Charge and shape in a minibinder for a Halobacteriales ArsR family regulator

A binder at this site must cover a chemically mixed surface. The target, an ArsR family transcriptional regulator from Halobacteriales, presents helices bearing small, polar and charged residues next to strands where basic side chains lie among aromatic rings. Covering the nonpolar parts releases water, but any polar group buried along the way needs a new partner.

Target sequence: MDRQPSSDAVADDRTDTRGGCCSSVSHDLTEHDVEIDVRTFSALANDTRYEALRLLAAADGGVCACDLELDVNQSTTSRALGALYEAGLVDRRKEGRWRYYTTTPRAEGILAAVDAGREGSE

Starting binder, 78 residues: NLSPEEEEEEAISRFNLDNQEEEAEDLLELLDEKLGDSEIGRRIRSMVLTALAIARETRDSSFLWSSVKAFQRIMRAL

The two are predicted to dock like this:
């Protein structure tokens, strides 16, 4: 890094958070933590993947793959579930001969935060 | 040399293929339990095995996914 380019501006009326001398803005997450979080939100930046996650979150107890219906072809559905699984947003479990998808605690927390930010129901 | 985006696509594809093969194997066991040596059981088994072969040859599990889901719905109705 180099805050030297920003310090090429004469030092100044800057806040302590601008880093010119002994302090800078920082956070406590590791590079690994940031990478995981970015992948999580990147997985949600897609209409089909977000719709799939919302449907899974609305269902109590999990959804069998054969019952999950999205308004897209089956290849797109399969890839959406794979992307959500790889991002840690859904789990898959087997009960007997049937497999069920469920939301993870991480996904549920994210959706709850999104819902808390909504301004009332329509 | 793969970009991060290409690496993610490979991981998703690998998950999908592995997952579909596992579900197809479970379906084949269910067919044995419910339909045994019946003519319709043999026909469905042949279609599932064909879909598996296609997925392995092409490395594209979309046909297998569709086939497995359709037969799972049929088997649940029986």
């Amino acid at each position: 890094m180099d805050r030297q380019p920003s310090s090429d501006a004469v030092a100044d009326d800057r806040t302590d958070t601008r880093g010119g001398c002994c302090s800078s803005v920082s956070h406590d997450l590791t590079e690994h933590d940031v990478e995981i979080d970015v992948r999580t939100f990147s997985a949600l930046a897609n209409d089909t993947r977000y719709e799939a996650l919302r449907l899974l979150a609305a269902a109590d107890g999990g959804v069998c793959a054969c019952d999950l219906e999205l308004d897209v072809n089956q290849s797109t559905t399969s890839r959406a579930l794979g992307a959500l699984y790889e991002a840690g947003l859904v789990d898959r479990r087997k009960e007997g001969r049937w497999r069920y998808y469920t939301t993870t605690p991480r996904a549920e927390g994210i959706l709850a935060a999104v819902d808390a930010g909504r301004e009332g129901s329509e | 040399n793969l970009s991060p985006e290409e690496e993610e696509e490979e991981a998703i594809s690998r998950f999908n293929l592995d997952n579909q093969e596992e579900e197809a194997e479970d379906l084949l066991e269910l067919l044995d339990e419910k339909l045994g040596d019946s003519e319709i059981g043999r026909r469905i088994r042949s279609m599932v095995l064909t879909a598996l072969a296609i997925a392995r040859e092409t490395r594209d599990s979309s046909f297998l996914w569709s086939s497995v889901k359709a037969f799972q719905r049929i088997m649940r109705a029986l």

All structures and binding effects here are computational predictions, with no experimental measurement behind them. At the start, binder helix 1 runs from target R79 and E86 to the basic group of R92, K94, R97 and R99. Binder helix 3 lies against target A65, C66, Q74 and W98. Each round makes one or two swaps in the baseline, the best binder so far.

1. E23F and E33M, both in helix 1, are together computed to be unfavorable. In the baseline, binder E23 rests against target R99 and binder E33 forms a salt bridge with target R97. The variant cannot be placed reliably on the target, so its contacts are unknown. Removing acids from a basic surface is a plausible cause, though neither swap can be blamed alone. The starting design remains the baseline.

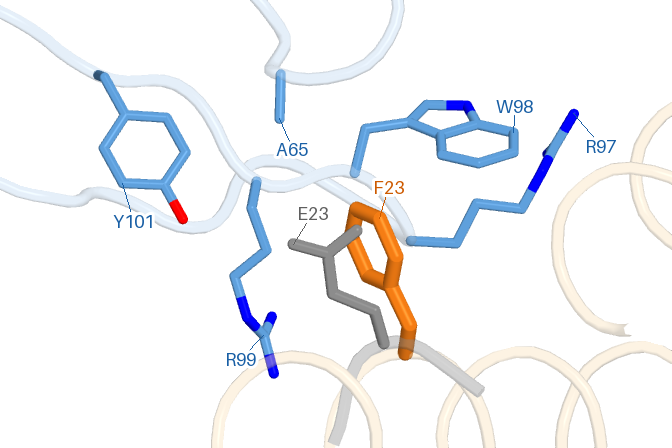
E23F with target A65, R97, W98, R99 and Y101; the old side chain is gray, the new one orange and the target residues blue. These views use one predicted model apiece and draw its polar contacts as dashes; the text counts only contacts that most of the models share.

2. With K69M and R76K in helix 3, predicted affinity rises. Binder M69 gives up the lysine's hydrogen bonds to target Q74 and the A65 backbone but still lies against A65 and C66. Binder K76 keeps the arginine's salt bridge to target D67 and its contact with W98, and adds packing against C64 and C66. Elsewhere, the hydrogen bond to target S78 passes from binder N16 to Q20. Methionine may spare the cost of partly burying a charge, but its share of the gain is not isolated. Both swaps are kept.

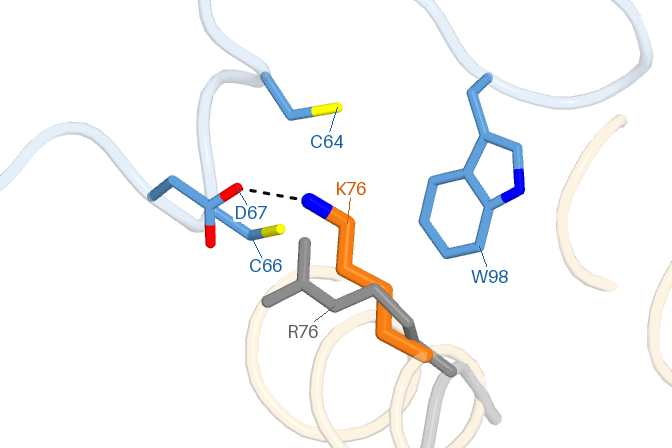
R76K with target C64, C66, D67 and W98.

3. Q20N, in helix 1, is favored by the calculation. Both amides hydrogen-bond to target S78, so the differences lie elsewhere: binder E23 gains a hydrogen bond to target Y101, and binder W65 recovers a hydrogen bond to target Q74 and a contact with L81, both lost in round 2. The shorter side chain may let the helices settle better. N20 joins the baseline.

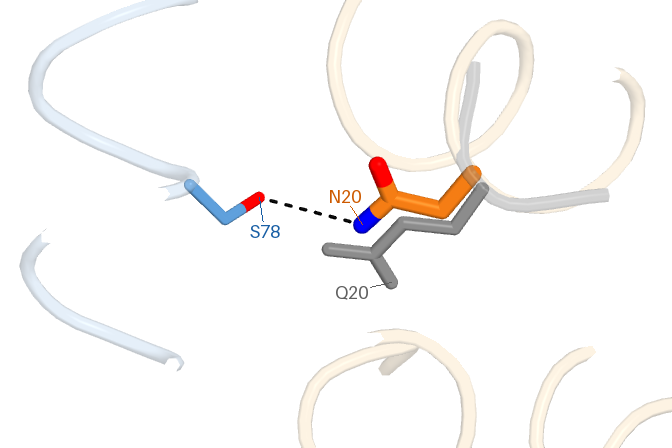
Q20N beside target S78.

4. N19D, in helix 1, makes the modelled interaction much weaker. Binder N19 hydrogen-bonds to target R92 and Y101. Aspartate still bonds to Y101 and forms a salt bridge with R92, while binder E23 loses its own bond to Y101. These contacts hardly explain so large a loss. One possibility is that a carboxylate, which cannot donate a hydrogen bond and is costly to strip of water, sits poorly near binder E22 and E23. N19 stays.

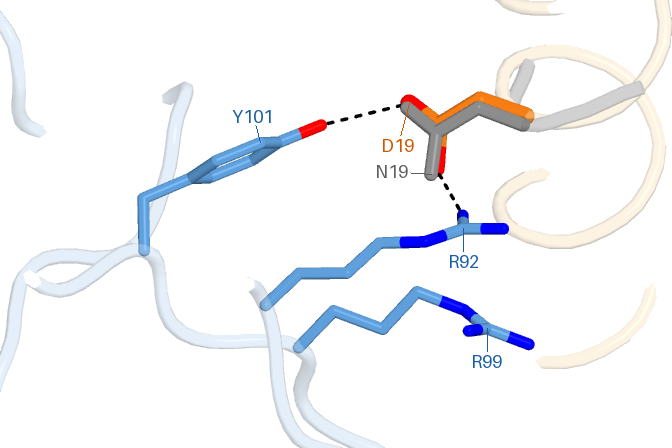
N19D with target R92, R99 and Y101.

5. A design with E23D in helix 1 and M69I in helix 3 is less likely to bind, by the model. Binder D23 trades the hydrogen bond to target Y101 for salt bridges with K94 and R99. Binder I69 touches target A65 and C66 but misses Q74, which methionine reaches in the current baseline. The bonds from binder N19 to target Y101 and from binder N20 to target S78 also disappear. The new ion pairs apparently fail to repay these losses, and neither swap is kept.

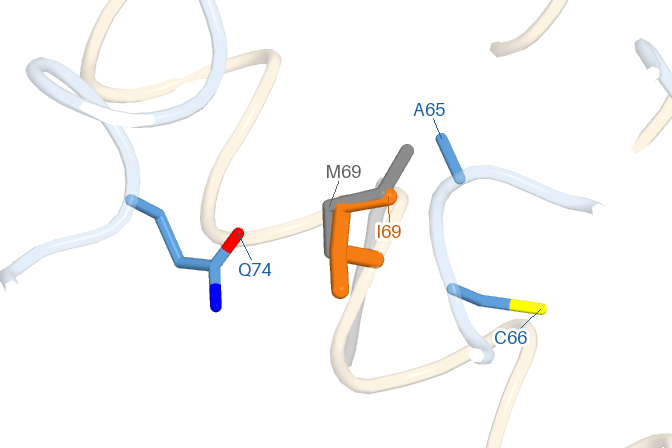
M69I with target A65, C66 and Q74.

6. Predicted affinity falls with N19H. The histidine keeps a hydrogen bond to target R92 but lacks the asparagine's bond to Y101. Binder E23 also loses its bond to target Y101, and binder N20 its bond to target S78. The ring is probably too bulky for a polar network that accommodates a small neutral amide. The baseline is unchanged.

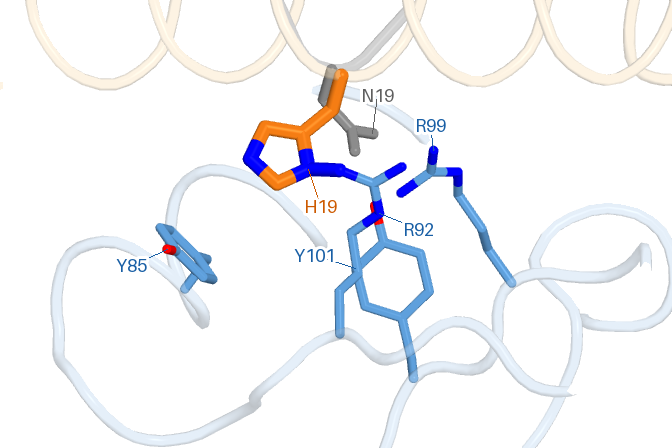
N19H with target Y85, R92, R99 and Y101.

7. F15L, in helix 1, is disfavored by the calculation. The phenylalanine spans target G82, Y85 and R92, whereas leucine reaches only Y85. Binder E22 also loses its salt bridge to target R92. Glycine leaves an open patch on a helix surface, and a broad ring seems to cover it better than a smaller branched chain. F15 is retained.

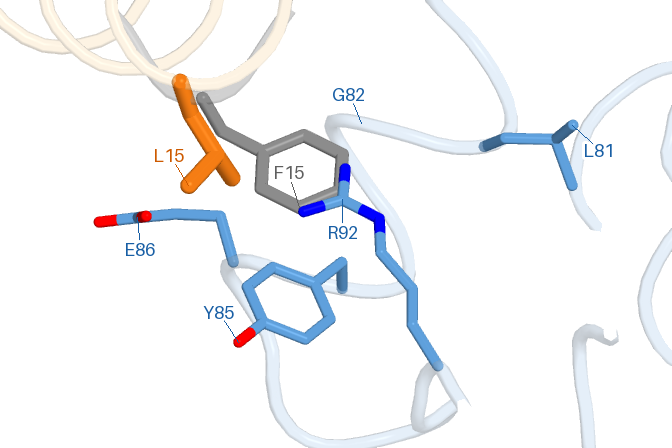
F15L with target L81, G82, Y85, E86 and R92.

8. I12K, in helix 1, is computed to be strongly unfavorable. Isoleucine sits against target G82, A83 and E86. Lysine finds no lasting partner, even with the acidic E86 nearby, and binder A11 loses its contact with that residue too. The position appears to need compact nonpolar packing that a flexible charged chain cannot supply. The swap is dropped.

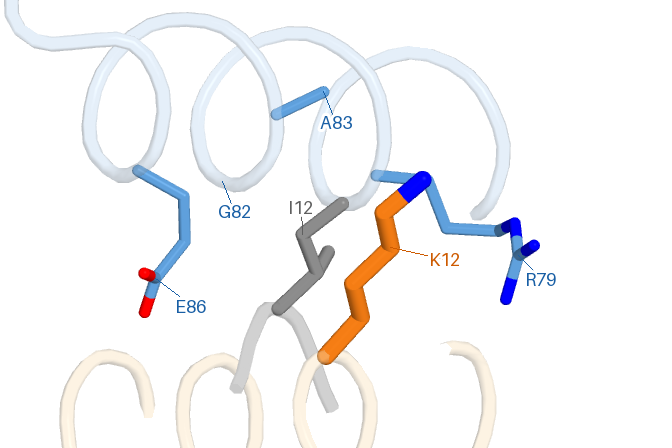
I12K with target R79, G82, A83 and E86.

9. L30V in helix 1 and R73K in helix 3 make the modelled interaction stronger. Valine touches target R97 and W98 as leucine does. Lysine preserves the hydrogen bond to the target C66 backbone and makes a salt bridge to E69, which the arginine lacks in this baseline. Around them, binder M75 meets target W98, binder Q72 bonds to the target C66 backbone, and binder E29 pairs with target K94. Smaller side chains may allow a closer fit, although the credit cannot be divided. Both enter the baseline.

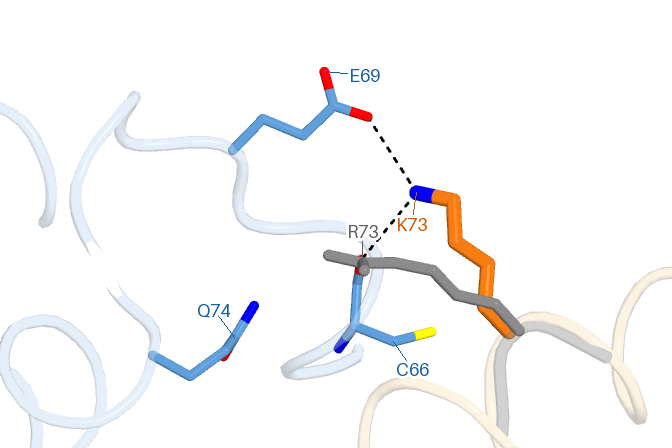
R73K with target C66, E69 and Q74.

10. L52R, in helix 2, leaves predicted affinity about the same. Neither side chain makes a persistent contact with the target, which probably explains why so large a chemical change matters so little. The baseline keeps L52.

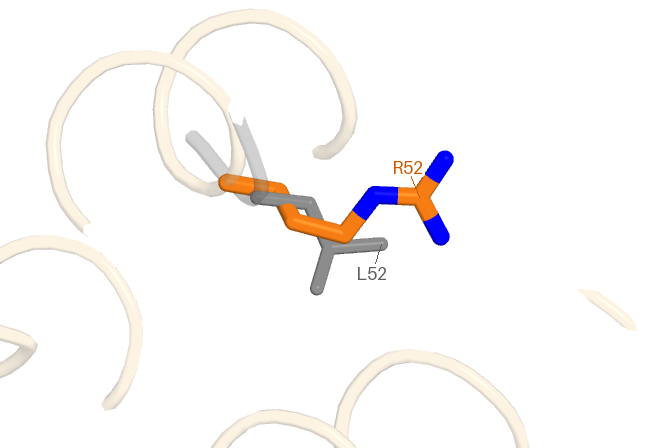
L52R, with no target residue close enough to be drawn.

11. With D26P in helix 1, predicted affinity falls sharply. The aspartate bridges target K94 and R99, while proline only touches W98. The salt bridge from binder E29 to target K94 and the hydrogen bond from binder N16 to target S78 are lost as well. Proline has no backbone NH, so distortion of the helix may compound the loss of charge. D26 stays.

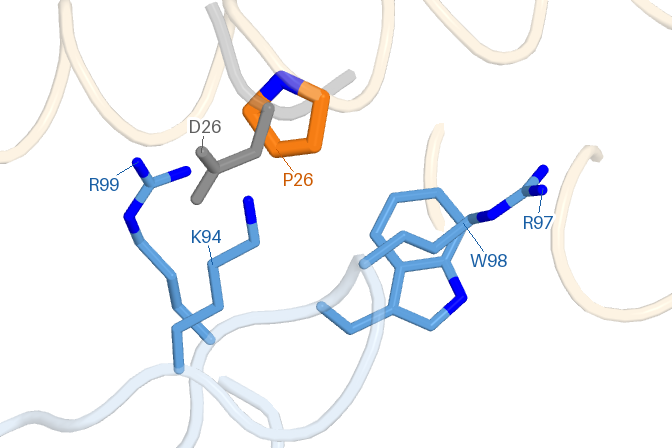
D26P with target K94, R97, W98 and R99.

12. N19Q in helix 1 and W65P in helix 3 are strongly disfavored by the calculation. In the baseline, binder W65 covers target A65, Q74, S78 and L81 and hydrogen-bonds to Q74, while binder N19 links target R92 and Y101. No trustworthy bound arrangement emerges for the variant. Exchanging a large ring for a helix breaker is a likely contributor, but the longer amide may also hurt. Both swaps are discarded.

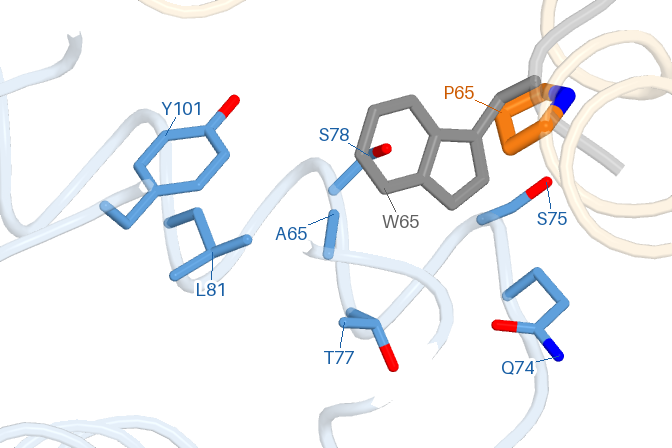
W65P with target A65, Q74, S75, T77, S78, L81 and Y101.

13. K34D, in helix 1, makes the design more likely to bind, by the model. The lysine has no stable target partner, whereas aspartate forms a salt bridge with target R97. Binder L27 also comes to rest on target W98, and binder K73 gains a salt bridge to target D67. Reversing the charge plausibly extends the acidic face of the helix along the basic patch. D34 is carried forward.

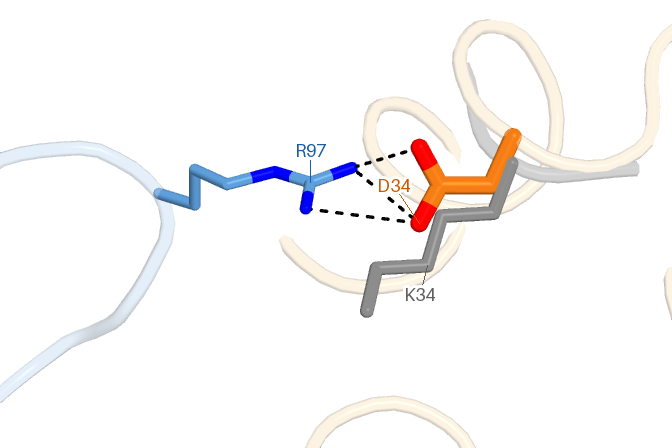
K34D beside target R97.

14. N19Q and V30D, both in helix 1, make the modelled interaction far weaker. Binder Q19 keeps the hydrogen bond to target Y101 but loses the one to R92. Binder D30 gains a salt bridge with target R97 and gives up the valine's contact with W98. An overlong amide, lost nonpolar packing or both could be responsible. The baseline stands.

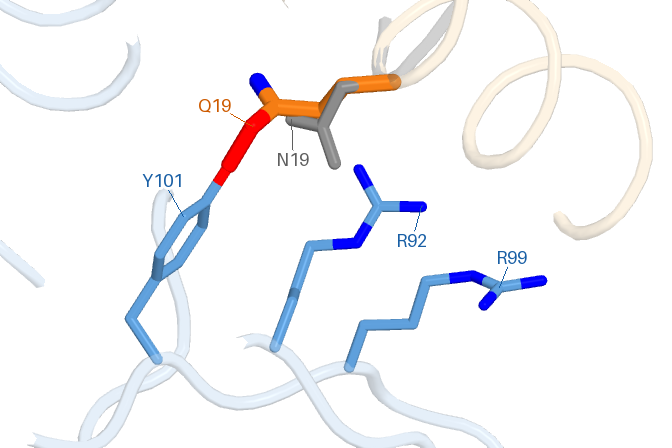
N19Q with target R92, R99 and Y101.

15. V30R alone is computed to be unfavorable. Arginine still lies against target R97 and W98 and even hydrogen-bonds to the R97 backbone, but it brings like charges together. Binder L27 and M75 both lose contact with target W98. Repulsion and crowding are the likely costs, consistent with a small nonpolar residue suiting this position. V30 is retained.

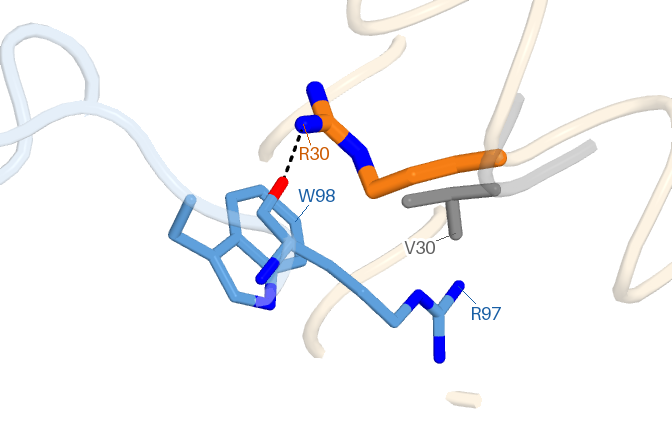
V30R with target R97 and W98.

16. E8N, in helix 1, is computed to be roughly neutral. Glutamate only grazes target R39, and asparagine settles against it. Such a contact at the rim of the site seems to be worth little, and E8 stays.

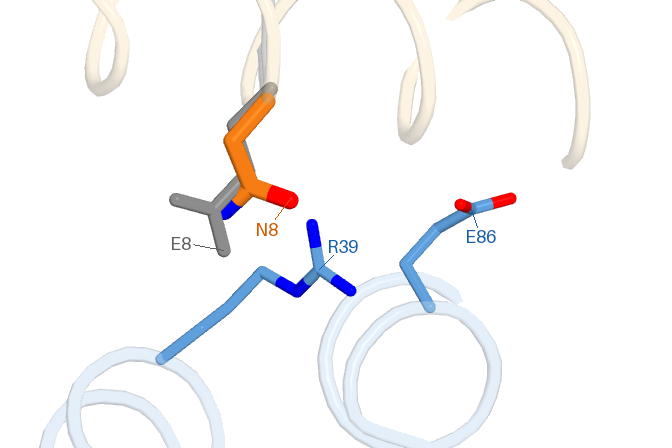
E8N with target R39 and E86.

17. With E29K in helix 1, the modelled interaction is essentially unchanged. A salt bridge to target K94 gives way to a close pair of positive charges, and binder K73 loses its bridge to target D67. The contacts suggest a penalty and do not explain its absence, though water may screen these charges. The baseline keeps E29.

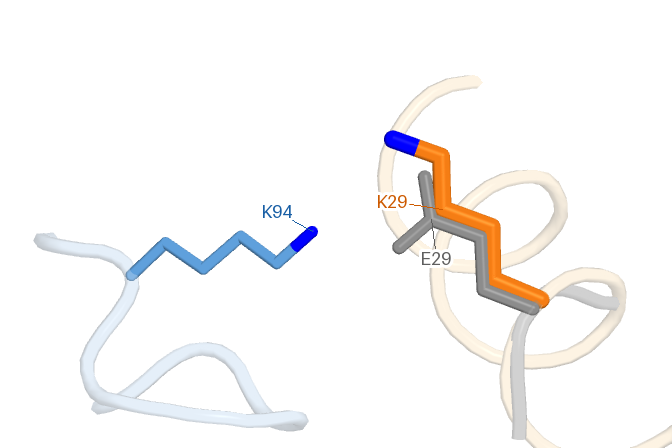
E29K beside target K94.

18. A11S and D34Q, both in helix 1, lower predicted affinity. Serine replaces the alanine's packing against target E86 with a hydrogen bond, while glutamine loses the salt bridge to target R97 and finds no substitute. Loss of that bridge would agree with round 13, but the serine may contribute too. Neither swap is kept.

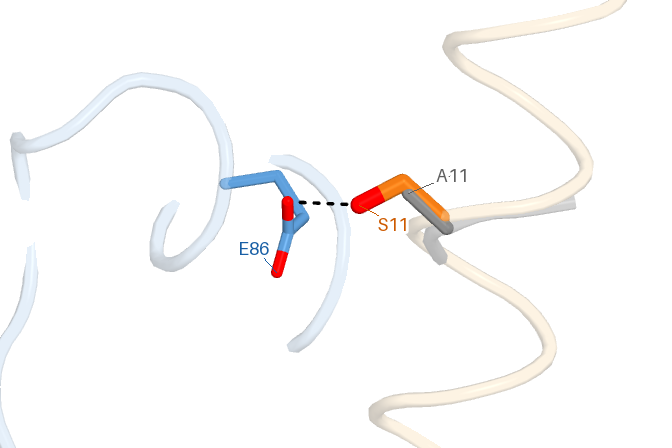
A11S beside target E86.

The best design overall is the baseline set in round 13, carrying Q20N, L30V, K34D, K69M, R73K and R76K. The calculation favors it far above the starting binder, and its interface is predicted with confidence.

Final sequence: NLSPEEEEEEAISRFNLDNNEEEAEDLLEVLDEDLGDSEIGRRIRSMVLTALAIARETRDSSFLWSSVMAFQKIMKAL

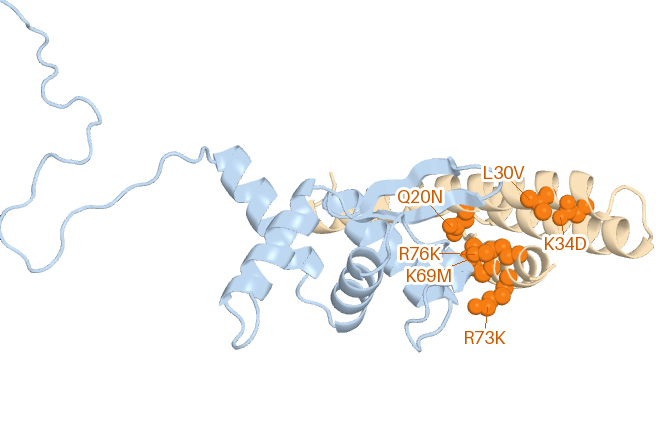
The whole final complex, with the target pale blue, the binder pale orange and the side chains that differ from the start as orange spheres.

For this target, the predictions favor a helix 1 that passes from nonpolar to polar to acidic. Binder I12 and the ring of F15 cover the surface around target G82. Short neutral amides follow, with binder N19 bonding to target R92 and Y101, and binder N20 to target S78. At position 19, both an acid and a larger ring are disfavored. Binder E22, E23, D26, E33 and D34 then face the target's basic patch, while the charge at binder position 29 appears dispensable. Among these acids, a small nonpolar residue at binder position 30 is preferred, joining L27 and M75 around target W98.

On helix 3, the favored design keeps the broad ring of binder W65 against target Q74 and L81, lays the flexible, uncharged binder M69 over target A65 and C66, and directs binder K73 and K76 toward target D67 and E69. These preferences rest on paired swaps and so are less certain individually. The predictions argue against proline in the contacting helices, lysine at binder position 12, charge at positions 19 and 30, and trading established packing or hydrogen bonds for a new salt bridge.